# Reading the interface between a minibinder and MotX

The starting design is a 68-residue helical minibinder set against MotX, a sodium-type polar flagellar protein from Gammaproteobacteria. The target sequence may cover just one domain.

Target sequence: MCVDQDVELGLYYMENAAHQGLPAALEQLGRYYSRGTLVQQDKERAIPYLREAAAMGNLNARIQLAELLLRDYGSPLDYEDAYRWLYNSVTADQRTHNRIALLRQGLERRMPENIIARAKRRETFW

Starting binder: HMTEEEKRQEKAKKAIKAIKKRLKALLKASGGSISEEDIDEIIEEGGDNPEALLILLKALEILLKAAQ

Predicted starting complex, target first:
Amino acid sequence: MCVDQDVELGLYYMENAAHQGLPAALEQLGRYYSRGTLVQQDKERAIPYLREAAAMGNLNARIQLAELLLRDYGSPLDYEDAYRWLYNSVTADQRTHNRIALLRQGLERRMPENIIARAKRRETFW
Amino acid sequence: HMTEEEKRQEKAKKAIKAIKKRLKALLKASGGSISEEDIDEIIEEGGDNPEALLILLKALEILLKAAQ
Repeated sequence: MCVDQDVELGLYYMENAAHQGLPAALEQLGRYYSRGTLVQQDKERAIPYLREAAAMGNLNARIQLAELLLRDYGSPLDYEDAYRWLYNSVTADQRTHNRIALLRQGLERRMPENIIARAKRRETFW
Repeated sequence: HMTEEEKRQEKAKKAIKAIKKRLKALLKASGGSISEEDIDEIIEEGGDNPEALLILLKALEILLKAAQ
């Protein structure tokens, strides 16, 4: 799909903001490719953006990443990290809390018990 | 006399306040594409770095306008 010049400019600035280390910019890029907003939809291309934003703590990216993984996009190698990030996420919004719980349950059904346990462990010195 | 660090922090505060005002305006114009919760998260992510937030805001303004 041919991208509008205004869209190209906006994406250029969004990439620049992401380069400056703003997880929200990465989440927006992941959202655009996941939904096909202004760009041709490409859910696999969304994964690396959402993964990076999720690692940096962006809650919306963590949710979107898990949703894509549960729809068999991306790699099962990402299940443990996706689970850990959701497990460590906090929200005051009850609807978002319930959504996170359902996503964790979905990931658990695809993960061995020892990997689930590993994802829940706090970092400790031994 | 204000130190250079105090001058930079005051400039950053003013820029962040202006960015928040502009983001709220975008929420109204977009019909809810950017929620107030999203705005608060964006501001928190930027900390005291208004340059990065301004780049993000410019990107959002361009892209939301292009979507109309």

Binder helix 3 lies along the target helix running from Asp6 to Gln20. The binder's Ile55, Lys58, Ala59 and Ile62 gather around target Tyr13, Leu56 touches target Met14, Leu22 and Ala25, and Leu63 reaches target Tyr32 and Leu38. From helix 2, the binder's Asp38 hydrogen-bonds to target Asn60, while its Glu41 and Glu45 bond to target Asn58.

All structures and binding effects here are computed and would need confirming by experiment. Substitutions always refer to the binder, and each mutant is compared with the parent, meaning the best design so far.

## 1. M2K and I55S

According to the structural model, M2K with I55S decreases binding. Loop position 2 has no steady target contact either way. Ile55, in helix 3, covers target Tyr13, Asn16, Ala17 and Gln20, whereas the smaller serine reaches only Ala17. That lost coverage is the likelier cause, and the parent stays.

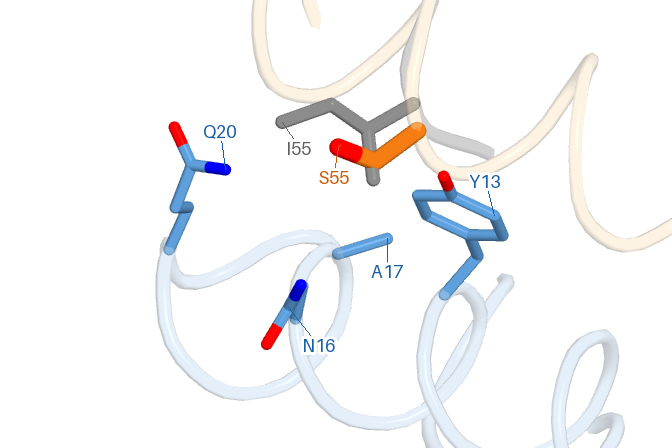
I55S beside target Tyr13, Asn16, Ala17 and Gln20, with the old side chain gray, the new one orange and target residues blue. Throughout, dashed lines are the polar contacts of just the one model drawn; the description keeps to bonds found in a majority of the models.

## 2. I55R and L56F

When I55R and L56F are modeled, the complex is about as stable as before. Arg55 gives up target Tyr13 and Gln20 but hydrogen-bonds to Asn16. Phe56 keeps the leucine's contacts and extends to target Ala24 and Gln28. Elsewhere, binder Ala52 loses target Leu22 and binder Leu63 loses target Leu11. Gains and losses may cancel, and neither substitution is kept.

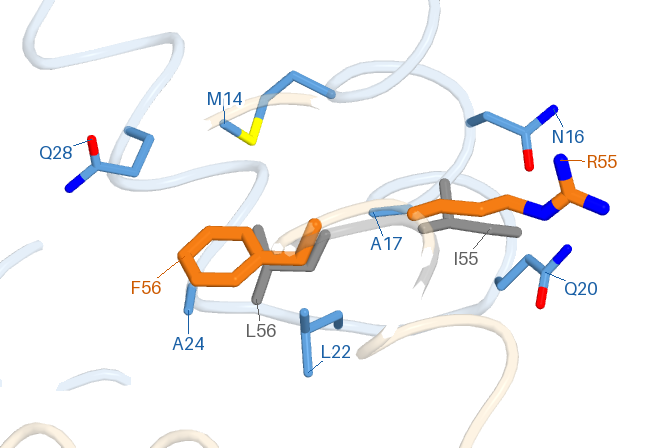
L56F and I55R among target Met14, Asn16, Ala17, Leu22, Ala24 and Gln28.

## 3. K58W and A59Q

Here K58W and A59Q are examined, and predicted binding is greatly diminished. In the parent, Lys58 rests against target Tyr13 and hydrogen-bonds to it, while Ala59 tucks against Tyr13 and Met14. The mutant cannot be placed reliably on the target. Both side chains grow, so crowding between the helices is plausible, though either could be responsible.

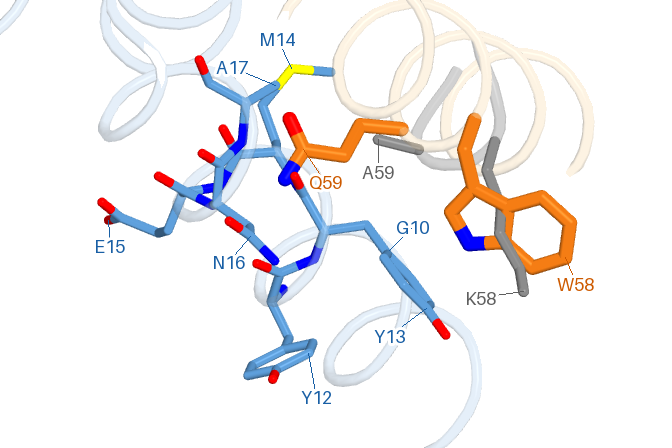
A59Q and K58W, laid onto the earlier design's pose, near target Gly10, Tyr13 and Met14.

## 4. E45L and L60F

The binder bearing E45L and L60F is predicted to underperform the parent by a wide margin. Glu45 touches target Pro23 and Ala24 and hydrogen-bonds to Asn58 and the Ala24 backbone, bonds that a leucine side chain cannot make. Phenylalanine also adds bulk where binder Leu60 meets target Met14. No dependable binding arrangement emerges to separate these effects.

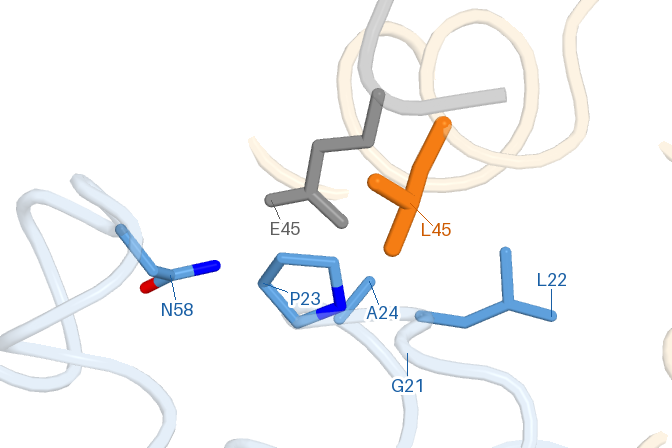
E45L near target Pro23, Ala24 and Asn58.

## 5. E45M and L63Y

With E45M and L63Y, the modeled complex seems far more loosely bound. Methionine lacks the carboxylate behind Glu45's hydrogen bonds. Leu63 fits among target Val7, Gly10, Leu11, Tyr32 and Leu38, a largely nonpolar pocket that may not accept tyrosine's ring and hydroxyl. The mutant's placement is uncertain, so both explanations are inferences.

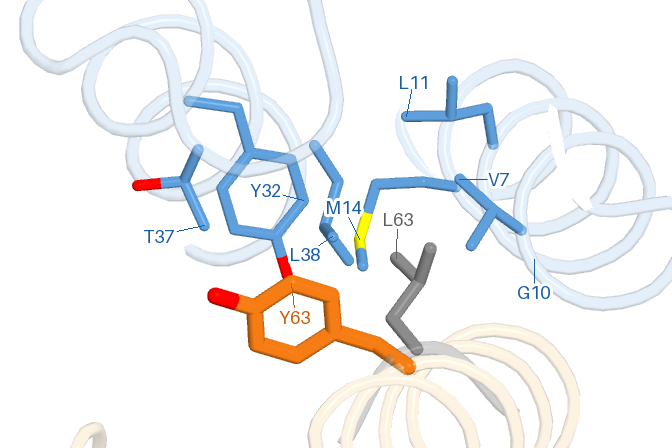
L63Y among target Val7, Gly10, Leu11, Tyr32 and Leu38.

## 6. E41I and I55N

According to the model, E41I with I55N leaves binding essentially unaffected. Ile41 forfeits the hydrogen bond to target Asn58, and binder Glu45 stops nestling against target Ala24. Asn55 loses target Tyr13 but stays against Asn16 and Ala17 and hydrogen-bonds to Gln20. This partly polar patch seems to tolerate a polar side chain that finds a partner. The parent is retained.

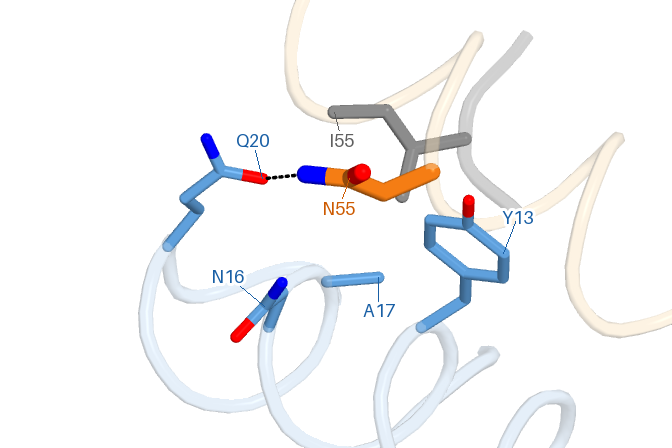
I55N beside target Tyr13, Asn16, Ala17 and Gln20.

## 7. L56E and L63F

When L56E and L63F are modeled, the complex is destabilized. Glu56 hydrogen-bonds to target Gln28 and the Ala25 backbone but loses Leu22, and Phe63 loses target Val7. Binder Ala59 gains target Gly10, while helix 2 loses its bond to target Asn60 and its hold on Ala24. The new bonds may not repay the cost of putting a charge beside target Met14, though the phenylalanine could also contribute.

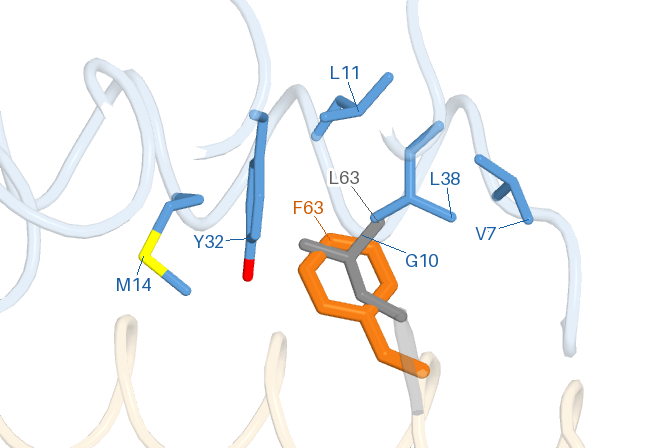
L63F among target Val7, Gly10, Leu11, Tyr32 and Leu38.

## 8. G46R and I55L

G46R and I55L come next, and predicted binding is diminished by them. Gly46, in helix 2, only grazes target Leu22, and arginine finds no steady partner there. Leu55 keeps target Tyr13, Asn16 and Ala17 but loses Gln20. Such small contact changes do not clearly explain the drop.

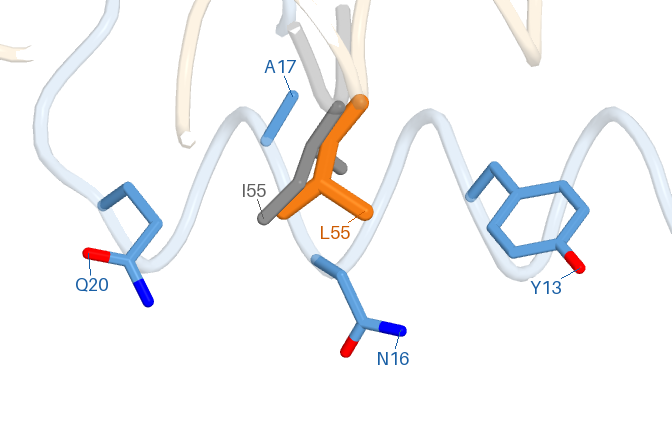
I55L beside target Tyr13, Asn16, Ala17 and Gln20.

## 9. E45F and L60A

The binder bearing E45F and L60A falls far behind the parent in the prediction. Phenylalanine cannot reproduce Glu45's bonds to target Ala24 and Asn58, and alanine may be too short to reach target Met14 as Leu60 does. The model gives no trustworthy complex. Each nonpolar replacement of Glu45 has now accompanied a large predicted loss, although always alongside another substitution.

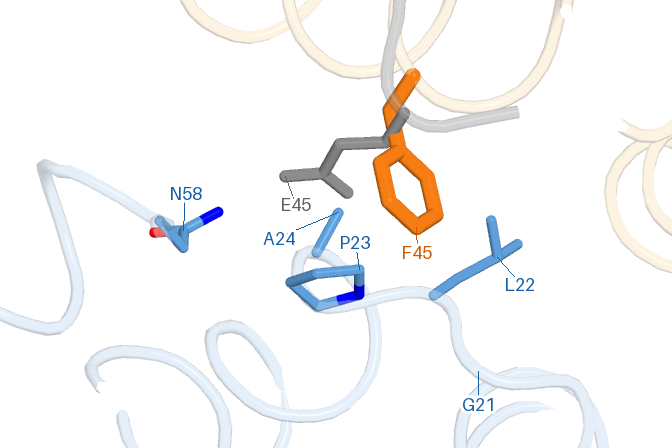
E45F, laid onto the earlier design's pose, near target Pro23, Ala24 and Asn58.

## 10. L53F and I55W

With L53F and I55W, the predicted complex seems much more loosely bound. In the parent, Leu53 touches target Leu22 and Ile55 lies across the target helix from Tyr13 to Gln20. Large, rigid rings at the start of helix 3 might prop the surfaces apart, but the binder's position is too uncertain to show this.

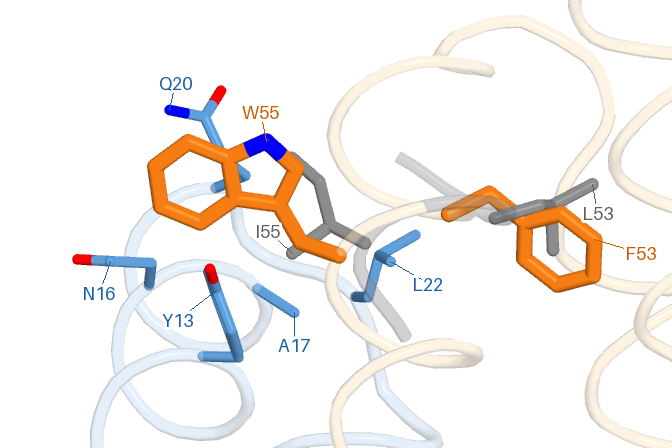
I55W and L53F near target Tyr13, Asn16, Ala17, Gln20 and Leu22.

## 11. D38Q and A59L

According to the model, D38Q with A59L sharply decreases binding. Glutamine removes the charge from Asp38, the partner of target Asn60, and lengthens the side chain. Leucine needs much more room than Ala59 against target Tyr13 and Met14. No convincing docking results, which fits the idea that space at position 59 is tight.

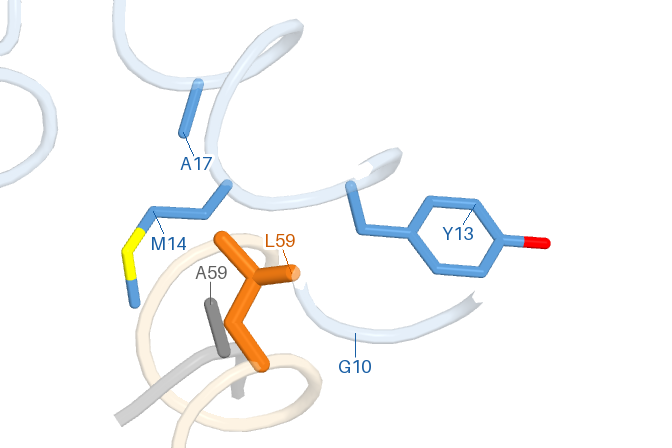
A59L facing target Gly10, Tyr13, Met14 and Ala17.

## 12. A59K and L60M

When A59K and L60M are modeled, the complex is severely destabilized. Both original residues touch target Met14, and the mutant has no well-defined seat on the target. Methionine is a fairly mild replacement for leucine, so suspicion falls on the long, charged lysine. Glutamine, leucine and lysine differ in chemistry, but all are bigger than Ala59.

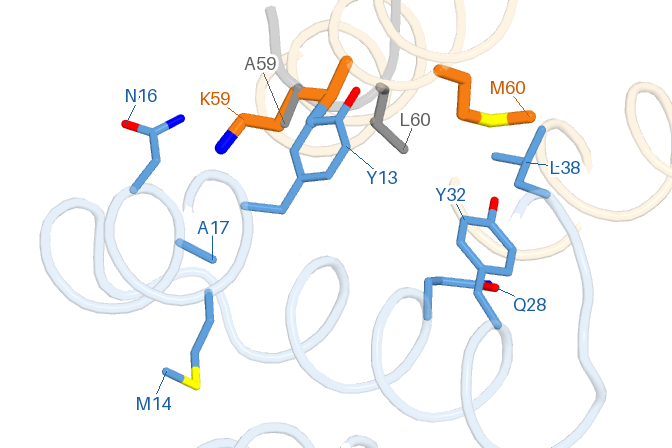
L60M and A59K near target Tyr13, Met14, Ala17 and Tyr32.

## 13. L63I and A67S

Here the pair is L63I and A67S, and predicted binding is greatly diminished. Ile63 keeps target Gly10, Tyr32 and Leu38 but loses Val7 and Leu11. Ser67, at the end of helix 3, loses alanine's faint touch on target Leu38. Isoleucine is as large as leucine but branches closer to the backbone, so this pocket may select for shape as well as hydrophobicity.

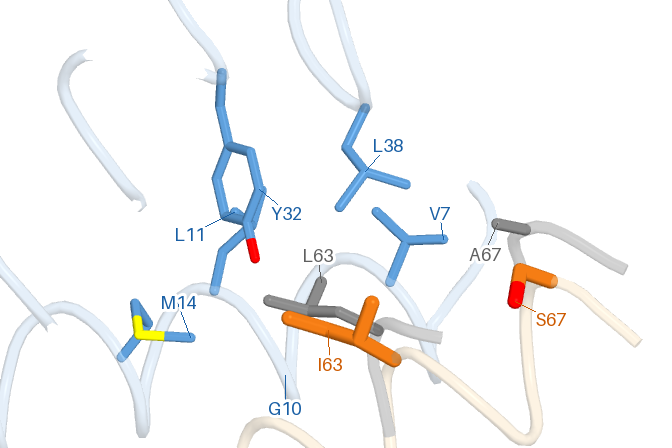
L63I and A67S near target Val7, Leu11, Tyr32 and Leu38.

## 14. L63K and A66L

The binder bearing L63K and A66L is predicted to do far worse than the parent. Lysine brings a charge to the nonpolar site that Leu63 fills, and leucine adds bulk where Ala66 meets target Asp6. Either could disrupt this end of the interface, and the model cannot settle on a bound arrangement.

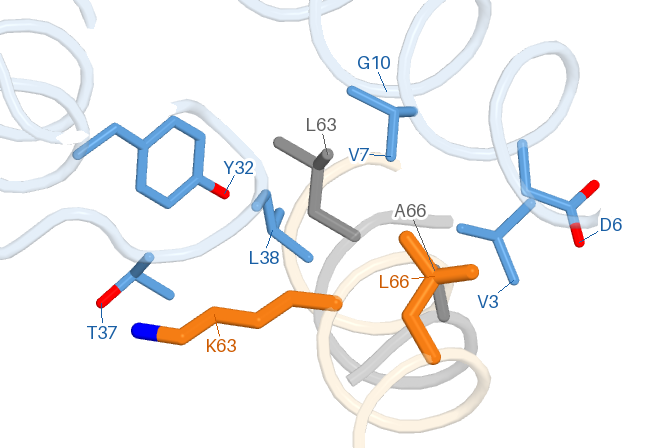
L63K and A66L near target Asp6, Val7, Gly10, Tyr32 and Leu38.

## 15. L56F and I62H

With L56F and I62H, the modeled complex seems more tightly bound. Phe56 again extends to target Ala24 and Gln28. His62 keeps the isoleucine's contacts with target Leu9, Gly10 and Tyr13 and adds a hydrogen bond to Asp6. Binder Ala59 gains target Gly10, although helix 2 loses its contact with target Pro23 and its bonds to Asn60 and the Ala24 backbone.

A ring that can both pack and donate a hydrogen bond suits a patch edged by an aspartate. L56F brought no net gain alongside I55R, which hints at the histidine without isolating it. Both substitutions enter the new parent.

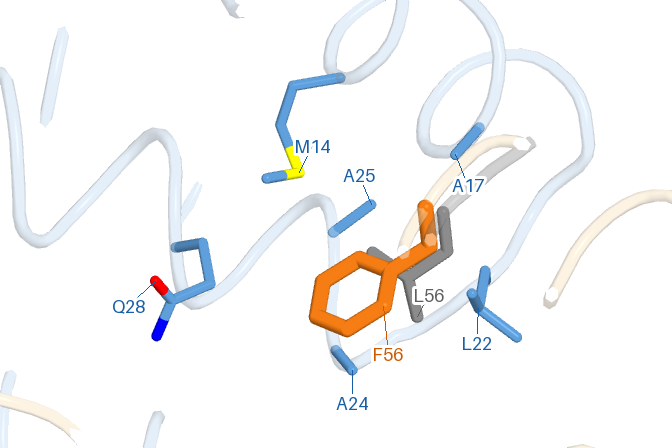
L56F among target Met14, Leu22, Ala24, Ala25 and Gln28.

## 16. A59G and A67E

According to the model, A59G with A67E increases binding. Gly59 only brushes target Gly10, Tyr13 and Met14, which alanine pressed against. Glu67 goes well beyond alanine's reach, hydrogen-bonding to target Tyr32 and lying against Thr37 and Leu38. The backbone of binder Ser33 also gains a bond to target Arg31. The glutamate may anchor the helix end while glycine eases a tight spot, but their shares are unknown. Both are carried forward.

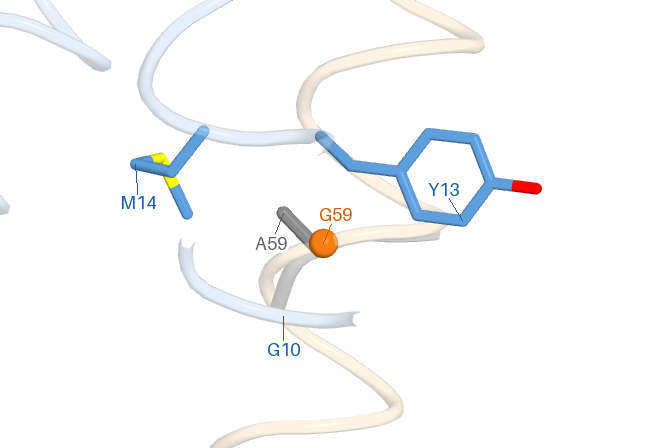
A59G facing target Gly10, Tyr13 and Met14.

## 17. I55V and F56L

When I55V and F56L are modeled, the complex is stabilized. Val55 touches target Tyr13, Asn16 and Ala17, just as isoleucine does in this parent. The restored Leu56 trades target Gln28 for Ala17. Binder Glu45 regains its bond to the target Ala24 backbone, Glu41 bonds to target Asn60, and Ile34 meets target Arg31 as the Ser33 bond to it disappears. Slimmer side chains may let helix 2 settle better against the target. Both substitutions are kept.

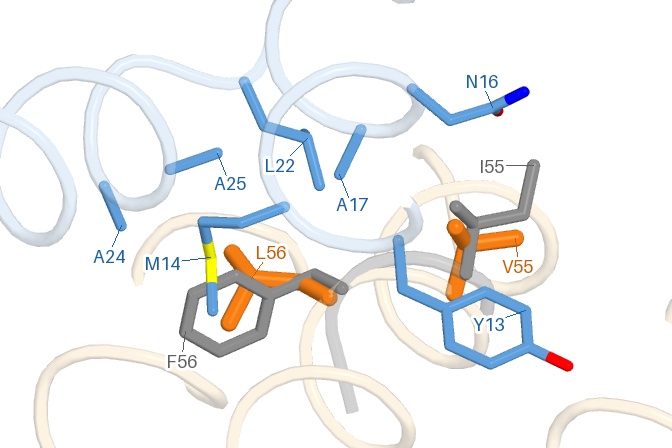
F56L and I55V near target Tyr13, Met14, Asn16, Ala17, Leu22 and Ala24.

## The best design and what MotX asks of a binder

Mutant 17 is the best overall and is predicted to bind far better than the start, with a confidently modeled interface. Its net substitutions are I55V, A59G, I62H and A67E. In the final model, binder Asp38 also forms a salt bridge with target Arg31.

Final binder: HMTEEEKRQEKAKKAIKAIKKRLKALLKASGGSISEEDIDEIIEEGGDNPEALLVLLKGLEHLLKAEQ

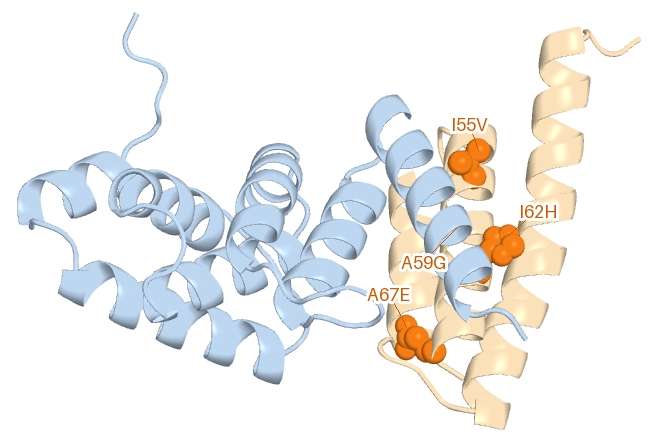
The whole final complex, with the target pale blue, the binder pale orange and side chains that differ from the start as orange spheres.

The predictions favor a close-fitting helix 3 with modest side chains at its center. That means valine at 55 against target Tyr13, Asn16 and Ala17, leucine at 56 between target Met14 and Leu22, and glycine or alanine at 59. Position 63 does best with leucine beside target Leu11, Tyr32 and Leu38, since every mutant replacing it loses ground.

Around this core, they favor polar side chains that reach a partner: His62 to target Asp6, Glu67 to target Tyr32, and Glu45 to target Asn58 and the Ala24 backbone. Asp38 and Glu41 add links from helix 2 to target Arg31 and Asn60.

They argue against bulk at 59, nonpolar residues at 45, a charge at 56 or 63, and large rings at 53 and 55 together. Mutants that change Leu60 also fare badly, though each carries another suspect substitution. Because all substitutions come in pairs, these preferences are inferences about each position.